# Mutations in a minibinder against the RNA polymerase subunit RPABC1

Target sequence: MDDEAETYKLWRIRKTIMQLSHDRGYLVTQDELDQTLEQFKEMFGDKPSEKRPARSDLIVLVAHNDDPTDQMFVFFPEEPKIGIKTIKTYCTRMQEENIHRAIVVVQGGMTPSAKQSLVDMAPKYILEQFLESELLINITEHELVPEHVVMTVEEKQELLSRYKLKENMLMRIQAGDPVARYFGLKRGQVVKIIRSSETAGRYISYRLVC

Starting binder sequence: EREKEILELLEKYIEERDELSEEERKKFYKEFKKIAKELVKEDGVDTNEEGLKEYFEAHADFLELVESL

The predicted pose of the binder on its target:
């Protein structure tokens, strides 16, 4: 992949990450959301073959709007396939900075030991793996993907009480579903799905993450 | 089983590592190579002396981190 194509790819991936972060409730400025390719090139460079940018330059750190102690790193490892050593390095940095959540954007994946290490760090440290290929487009912008709104614990409890429902009466969405992964949903959370049409009105449904 | 043996070896290493000579460390690497063959293969690790050392140390470092949480 030449430098022009690789620069475009890295810009798209980082742009999706900023949108994802914003959609998860993290503070992301409009300038960060609307960063153009030319602005990306000015900030990071357009010669990735010469490490301008290096993937490590693309690192993101954001704080949650509702709770500034809730921060998230986004790491971009250089290795095509990462091992447990890289995961340990990221976890050490997370521990040093008292940050408990991260996304790792991998080129080709993780070794089995690295994948197991993510499980071993939970729940104190939550590290999520995304392939670069998964982030080339923002799946929530697809016309066939309806709006998803993550409910708070209080909103979930009000929903169940209002309609006299038990959790197991809700429709379900798998934690591995691409939209559930986009929002970083945990088992037990409820997502409100809103479909709108001027002729059919709004359709609202609720799904329990399982 | 095999995973328990690996964990026990790593735990013993972590407890003793500050007091081990280089020769004593090599005994840990040799034992690890023997009991962790499948893990080394699955992760695609270079099995020369330096690669095995780095891989073992990375596992020990990570386990030590997990235990400090």
């Amino acid at each position: 992949m030449d430098d022009e194509a690789e620069t475009y790819k890295l810009w798209r991936i980082r742009k999706t990450i900023m949108q994802l972060s914003h959609d998860r409730g993290y503070l992301v400025t409009q300038d960060e959301l609307d960063q153009t390719l030319e602005q990306f090139k000015e900030m990071f460079g357009d010669k990735p073959s010469e490490k301008r940018p290096a993937r490590s330059d693309l690192i993101v750190l954001v704080a949650h709007n509702d709770d500034p102690t809730d921060q998230m790193f986004v790491f971009f490892p250089e290795e095509p396939k990462i091992g447990i050593k890289t995961i340990k390095t990221y976890c050490t940095r997370m521990q040093e900075e008292n940050i408990h959540r991260a996304i790792v954007v991998v080129q080709g994946g993780m070794t089995p030991s690295a994948k197991q290490s993510l499980v071993d760090m939970a729940p104190k440290y939550i590290l999520e793996q995304f392939l670069e290929s998964e982030l080339l487009i923002n799946i929530t912008e697809h016309e066939l993907v309806p709006e998803h709104v993550v409910m708070t614990v209080e909103e979930k409890q009000e929903l169940l009480s209002r309609y006299k429902l038990k959790e197991n009466m809700l429709m379900r969405i798998q934690a591995g579903d691409p939209v559930a992964r986009y929002f970083g949903l945990k088992r037990g959370q409820v997502v409100k799905i809103i479909r709108s049409s001027e002729t059919a009105g709004r359709y609202i449904s609720y799904r329990l993450v399982c | 089983e095999r995973e328990k043996e690996i964990l026990e070896l790593l735990e013993k290493y972590i407890e003793e590592r500050d007091e081990l000579s280089e020769e004593e460390r090599k005994k840990f690497y040799k034992e690890f190579k023997k009991i962790a063959k499948e893990l080394v293969k699955e992760d695609g690790v270079d099995t020369n002396e330096e690669g095995l050392k780095e891989y073992f140390e990375a596992h020990a470092d990570f386990l030590e981190l997990v235990e400090s949480l």

The target was RPABC1, a subunit shared by DNA-directed RNA polymerases I, II and III. The 69-residue binder laid its fourth helix against two helical stretches of the target, one bearing Ile84, Lys85, Lys88 and Cys91, the other Ser113, Ser117, Asp120 and Met121. The site thus mixed nonpolar surface with charged and hydroxyl groups. The binder's third helix reached target Thr111 and Ser113, and binder Tyr55 also formed a hydrogen bond to that serine.

Nothing was measured in a laboratory: all structures were predicted, and each outcome was judged from a computed assessment of the interface. Each round applied a pair of mutations to the best binder so far, termed the incumbent, and compared the variant with it.

## Round 1: glutamine in place of Asp61, serine in place of Phe62

On the binder's fourth helix, Asp61 rested against target Lys88, while Phe62 contacted target Ile84, Lys88, Ser117, Asp120 and Met121. The variant ranked far worse than the starting design and could not be placed reliably on the target. Losing an aromatic ring that spanned both target helices was a likely cause, although neither mutation was tested alone.

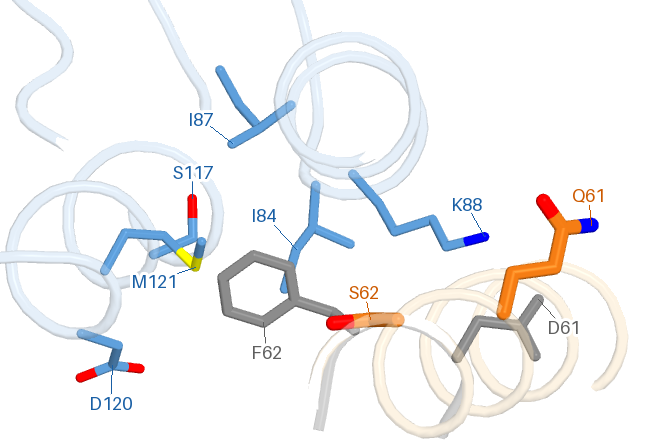
Serine in place of Phe62 and glutamine in place of Asp61 (old side chains gray, new orange), with target Ile84, Lys88, Met121 and neighbors in blue. In every panel, a dashed line is a polar contact in that particular model; some don't hold up in repeat predictions, and the text doesn't count them.

## Round 2: serine in place of Ala58, asparagine in place of Phe62

Binder Ala58 touched target Lys85, one helical turn from the broad contacts of Phe62. This pair also ranked far worse, leaving the binding mode uncertain. Both mutations made the helix face more polar, which probably suited the surface around target Ile84 and Met121 poorly.

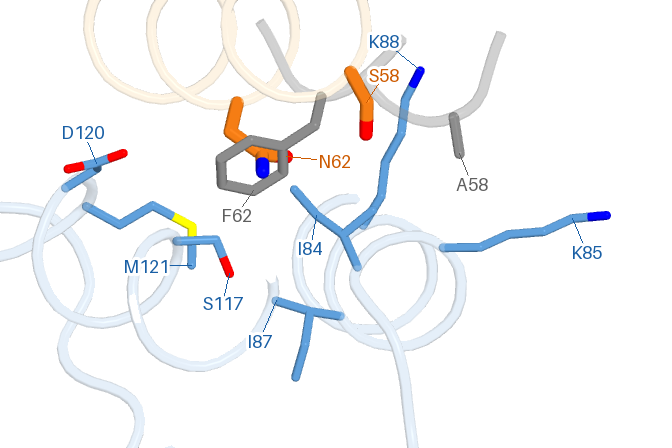
Asparagine in place of Phe62 and serine in place of Ala58, with target Ile84, Lys85, Lys88 and Met121.

## Round 3: tyrosine in place of Leu39, leucine in place of Asp61

Leu39, on the binder's third helix, only grazed target Ser113, and Asp61 lay against target Lys88. The result ranked far below the incumbent, with no dependable model of the complex. Leucine removed a negative charge beside the lysine, and tyrosine may have been too bulky for its position.

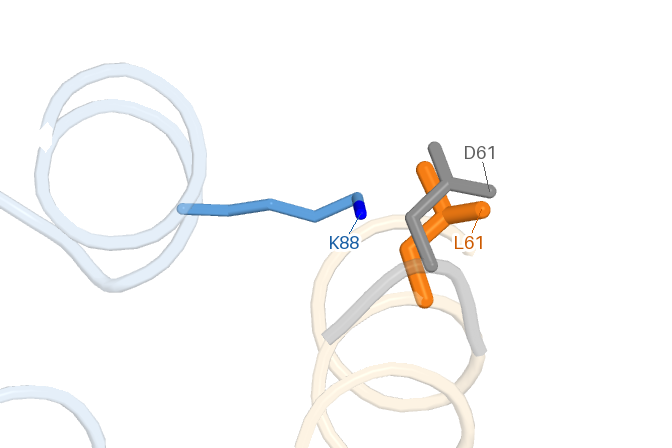
Leucine in place of Asp61, with target Lys88.

## Round 4: leucine in place of His59, isoleucine in place of Asp61

These fourth-helix residues contacted target Ile84 and Lys88, respectively. Making both aliphatic gave a much worse ranking and no clear placement. Any added hydrophobic contact apparently failed to compensate for the lost imidazole ring or carboxylate.

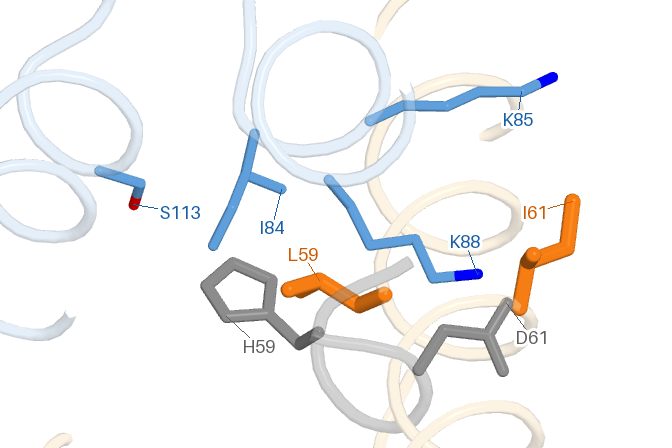
Isoleucine in place of Asp61 and leucine in place of His59, with target Ile84, Lys85, Lys88 and Ser113.

## Round 5: tryptophan in place of His59, glutamate in place of Asp61

Here the binder kept a ring beside target Ile84 and an acid beside target Lys88, but both grew. The variant ranked far worse, and its contacts could not be assigned. Since the charge was preserved, size or geometry probably mattered at one or both positions.

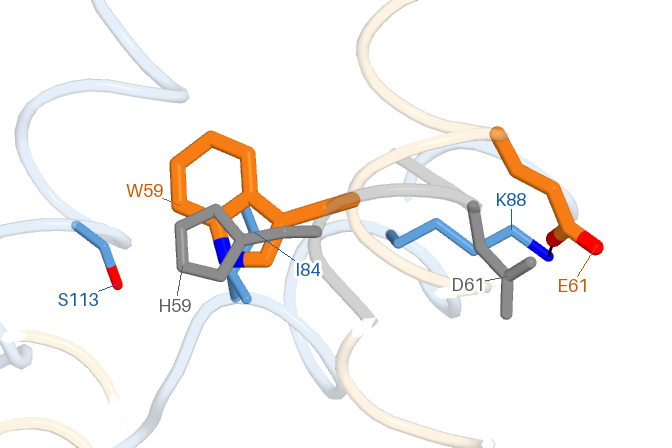
Tryptophan in place of His59 and glutamate in place of Asp61, with target Ile84, Lys88 and Ser113.

## Round 6: phenylalanine in place of Leu39, valine in place of Ala58

Binder Leu39 had marginal contact with target Ser113, and Ala58 sat against target Lys85. The design ranked much worse and lacked a credible docked arrangement. Either larger side chain might have crowded the interface, and valine also favors helices less than alanine does.

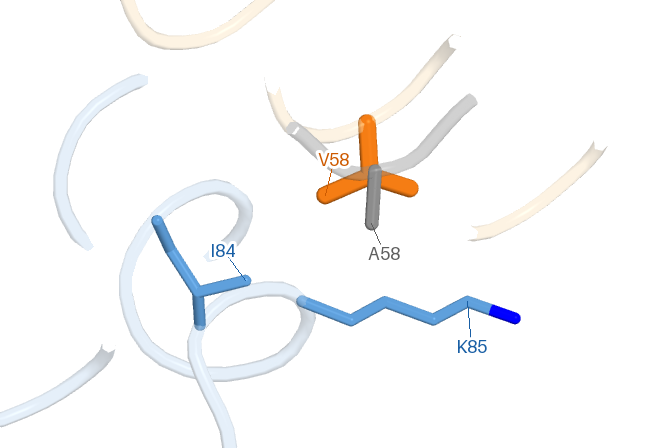
Valine in place of Ala58, with target Ile84 and Lys85.

## Round 7: glutamate in place of Lys12, alanine in place of Val66

Lys12, on the binder's first helix, had no consistent target contact, while Val66, on the fourth, brushed target Asp120 and Met121. The pair ranked far worse, with no reliable complex. Such sparse contacts did not explain so large a drop, though lost nonpolar surface or the charge reversal may have contributed.

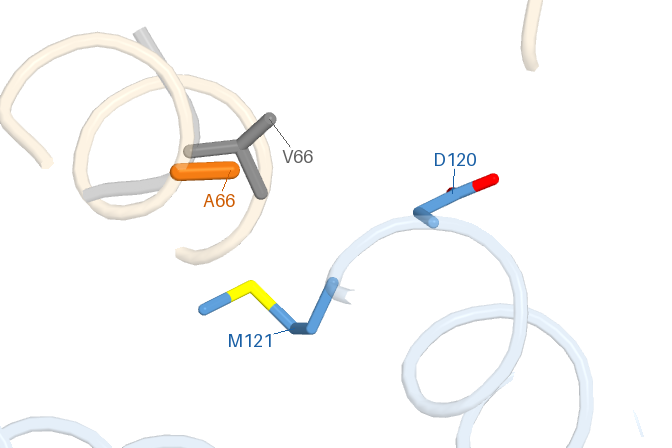
Alanine in place of Val66, with target Asp120 and Met121.

## Round 8: isoleucine in place of both Leu65 and Leu69

Leu65, late in the binder's fourth helix, touched target Cys91 and Met121. The terminal Leu69 touched target Met121, Lys124 and Tyr125. Although size and hydrophobicity were conserved, the variant ranked far worse and its placement was uncertain. This suggested a sensitivity to shape, since isoleucine branches closer to the backbone.

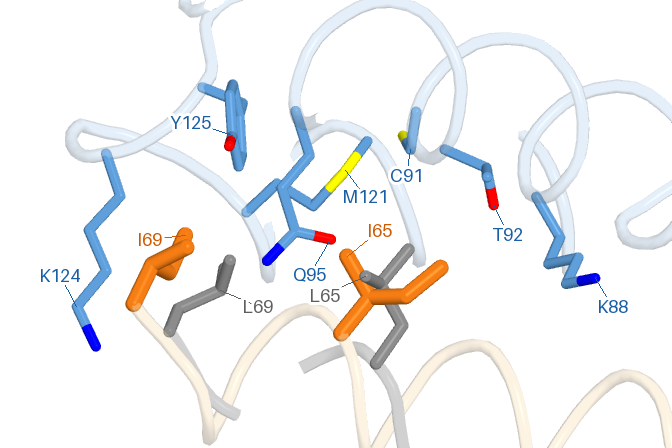
Isoleucine in place of Leu65 and Leu69, with target Cys91, Met121, Lys124 and Tyr125.

## Round 9: aspartate in place of both Leu39 and Val45

Binder Leu39 skimmed target Ser113, and Val45, in the following loop, made no lasting target contact. A far worse ranking followed, without a trustworthy interface. Short charged side chains in place of nonpolar ones may have disturbed the binder's own packing.

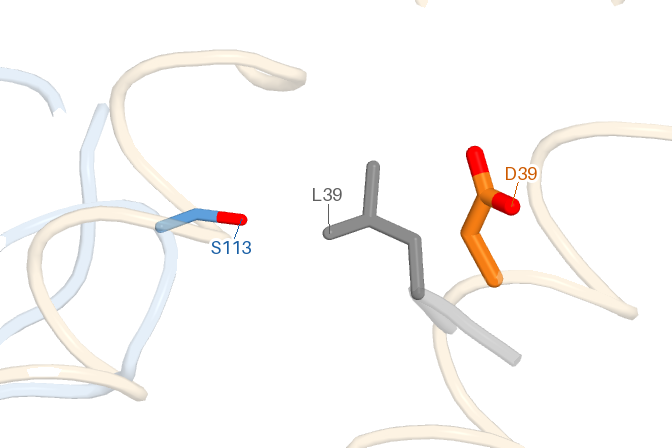
Aspartate in place of Leu39, with target Ser113.

## Round 10: arginine in place of Ile6, aspartate in place of Ala58

Ile6, on the binder's first helix, did not regularly meet the target, whereas Ala58 adjoined target Lys85. Despite offering that lysine an acid, the design ranked far worse and could not be positioned with confidence. Alanine's small size may have been needed, or arginine may have disrupted the binder's fold.

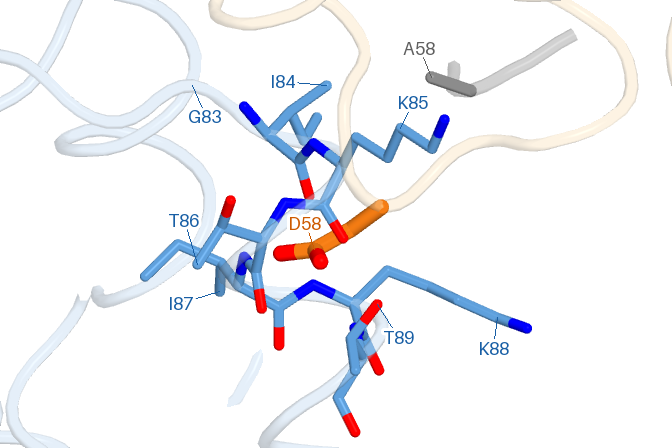
Aspartate in place of Ala58, with target Gly83 through Thr89.

## Round 11: tyrosine in place of Thr47, phenylalanine in place of Leu65

The binder's loop residue Thr47 had no stable partner on the target, and Leu65 lay against target Cys91 and Met121. The variant ranked far worse, so the starting design remained the incumbent. No convincing complex emerged, but a rigid ring may have fitted the leucine's space poorly.

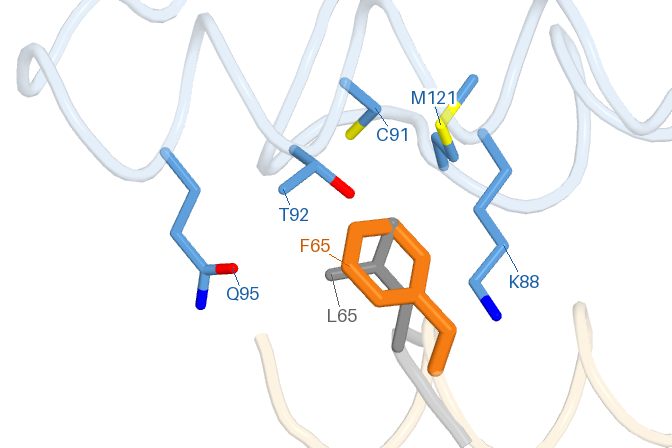
Phenylalanine in place of Leu65, with target Lys88, Cys91, Thr92, Gln95 and Met121.

## Round 12: arginine in place of Glu3, leucine in place of Val66

Glu3, on the binder's first helix, had no persistent target contact, and Val66 only just reached target Asp120 and Met121. This variant ranked better and became the incumbent.

Arg3 contacted target Gln116 and formed a salt bridge with target Asp120, while Leu66 settled against Asp120 and Met121. Nearby, binder Leu65 gained target Lys88, binder Leu69 exchanged target Met121 and Lys124 for Cys91 and Gln95, and binder Phe62 lost target Asp120. Complementary charge and longer nonpolar reach could both have helped, but their effects were not separated.

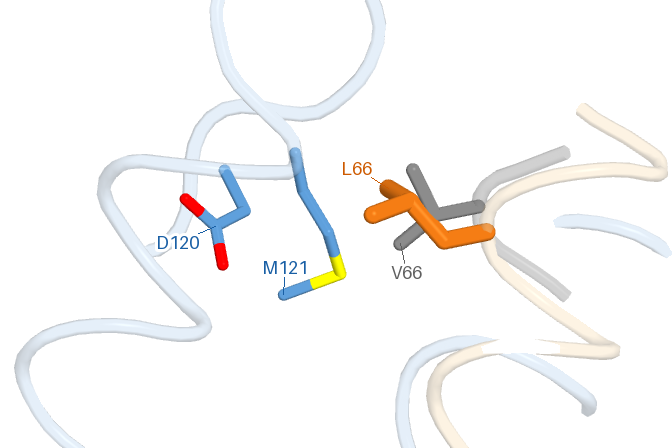
Leucine in place of Val66, with target Asp120 and Met121.

## Round 13: serine in place of Asp43, tryptophan in place of Asp61

Asp43, on the binder's third helix, touched target Thr111 and hydrogen-bonded to both the backbone and side chain of target Ser113. Binder Asp61 met target Lys88. The pair ranked far worse than the new incumbent and had no well-defined placement. Serine probably could not reproduce the carboxylate's hydrogen bonds, and tryptophan removed the acid beside the lysine.

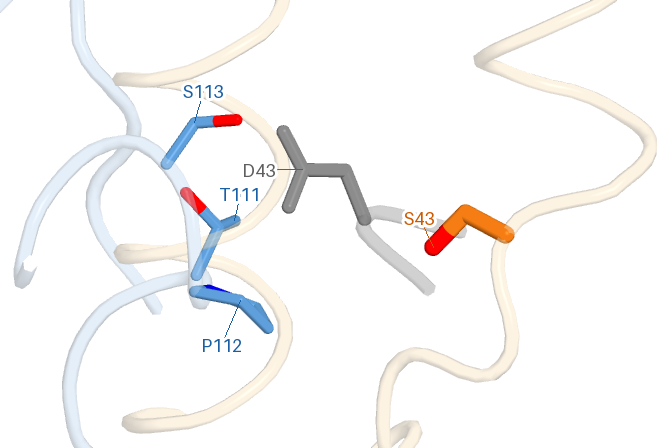
Serine in place of Asp43, with target Thr111, Pro112 and Ser113.

## Round 14: serine in place of Glu19, glutamine in place of Leu39

Glu19, on the binder's first helix, lacked a regular target contact, and Leu39 lightly touched target Ser113. The design ranked better, and both mutations were carried forward. Ser19 still had no consistent partner on the target and Gln39 still only grazed the serine, so the contacts did not explain the gain.

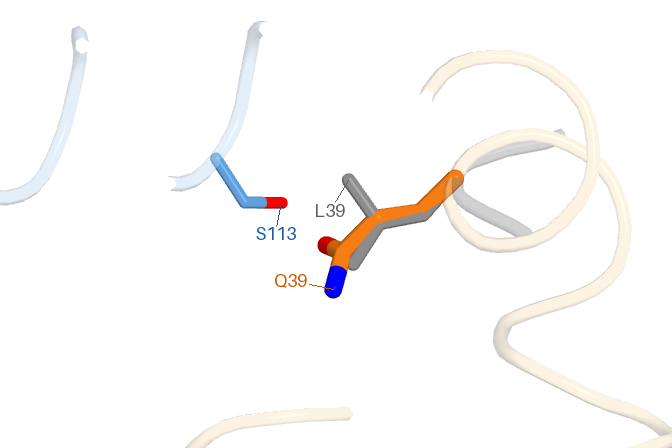
Glutamine in place of Leu39, with target Ser113.

## Round 15: aspartate in place of Glu54, leucine in place of Ser68

On the binder's fourth helix, Glu54 made no sustained target contact and Ser68 brushed target Gln95. The variant ranked far worse, with an unresolved binding mode. These peripheral contacts offered little explanation, although aspartate's low helix propensity may have played a part.

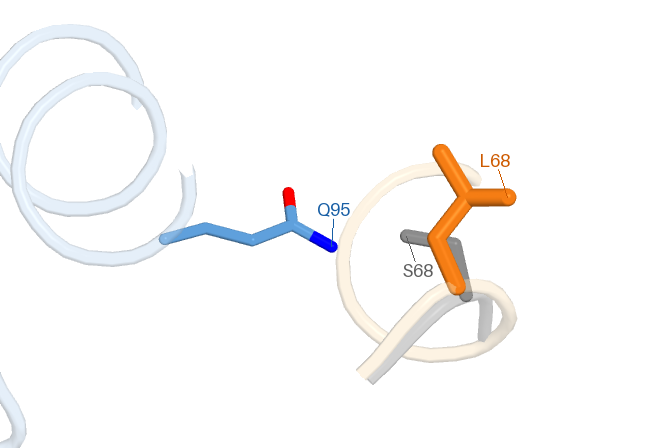
Leucine in place of Ser68, with target Gln95.

## Round 16: glutamate in place of Gln39, tyrosine in place of Asp43

Binder Gln39 scarcely met target Ser113, whereas Asp43, one turn along, hydrogen-bonded to it and touched target Thr111. The combination ranked better and was kept.

Glu39 now hydrogen-bonded to target Thr111 and to the side chain and backbone of Ser113, while Tyr43 lay against target Gly83 and Thr111. Binder Glu42 gained a salt bridge with target Lys81. Binder Tyr55 traded its hydrogen bond to target Ser113 for one to the Ile84 backbone and also touched Gly83. Binder Leu65 and Leu69 lost target Lys88 and Cys91, respectively. Glutamate appeared to take over the aspartate's role, freeing position 43 for an aromatic ring, so the two mutations may have depended on each other.

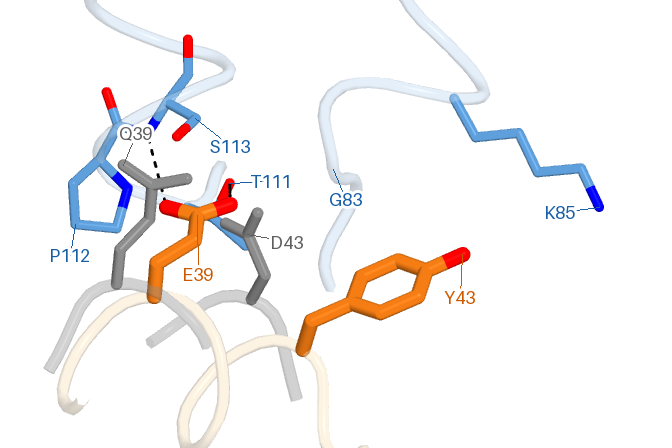
Tyrosine in place of Asp43 and glutamate in place of Gln39, with target Gly83, Lys85, Thr111, Pro112 and Ser113.

## The final design and the target's preferences

The round 16 variant was the best overall and ranked far better than the start, with a confidently predicted interface. It differed from the start by Arg3, Ser19, Glu39, Tyr43 and Leu66.

Final binder sequence: ERRKEILELLEKYIEERDSLSEEERKKFYKEFKKIAKEEVKEYGVDTNEEGLKEYFEAHADFLELLESL

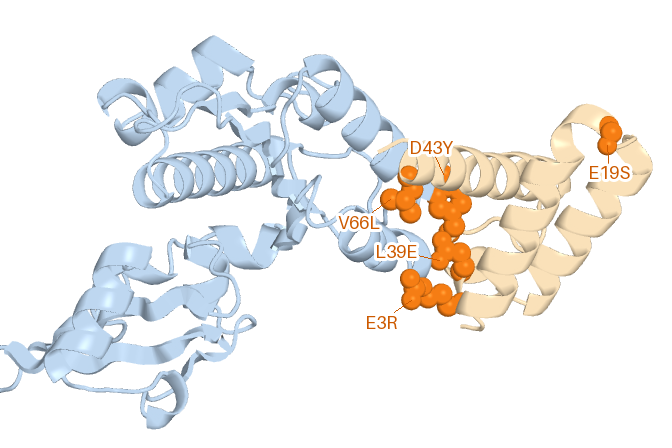
The final complex, with the target pale blue, the binder pale orange and side chains that differ from the start as orange spheres.

The predictions favored a closely fitted, largely nonpolar face on the binder's fourth helix. Its center was the aromatic Phe62, against target Ile84, Ile87, Lys88, Ser117 and Met121. Leucines at binder positions 65, 66 and 69 covered target Cys91, Met121 and Tyr125, respectively. Alongside them, a small Ala58 faced target Lys85, a short acidic Asp61 faced target Lys88, and His59 touched target Ile84 while hydrogen-bonding to Ser113.

Around this face, the favored design placed a positive Arg3 by target Asp120, a negative Glu42 by target Lys81, and Tyr55 at the backbone of target Ile84. Every incumbent offered target Ser113 a carboxylate, and the best supplied it from Glu39, with an aromatic residue at position 43.

Because the mutations came in pairs, preferences at single positions remained inferences. Within that limit, the predictions argued against small polar residues at binder position 62, larger ones at 58, replacement of His59 or Asp61, reshaping of Leu65 and Leu69, shortening at 66, aromatic rings or aspartate at 39, and removal of the acid at 43 without another to take its role.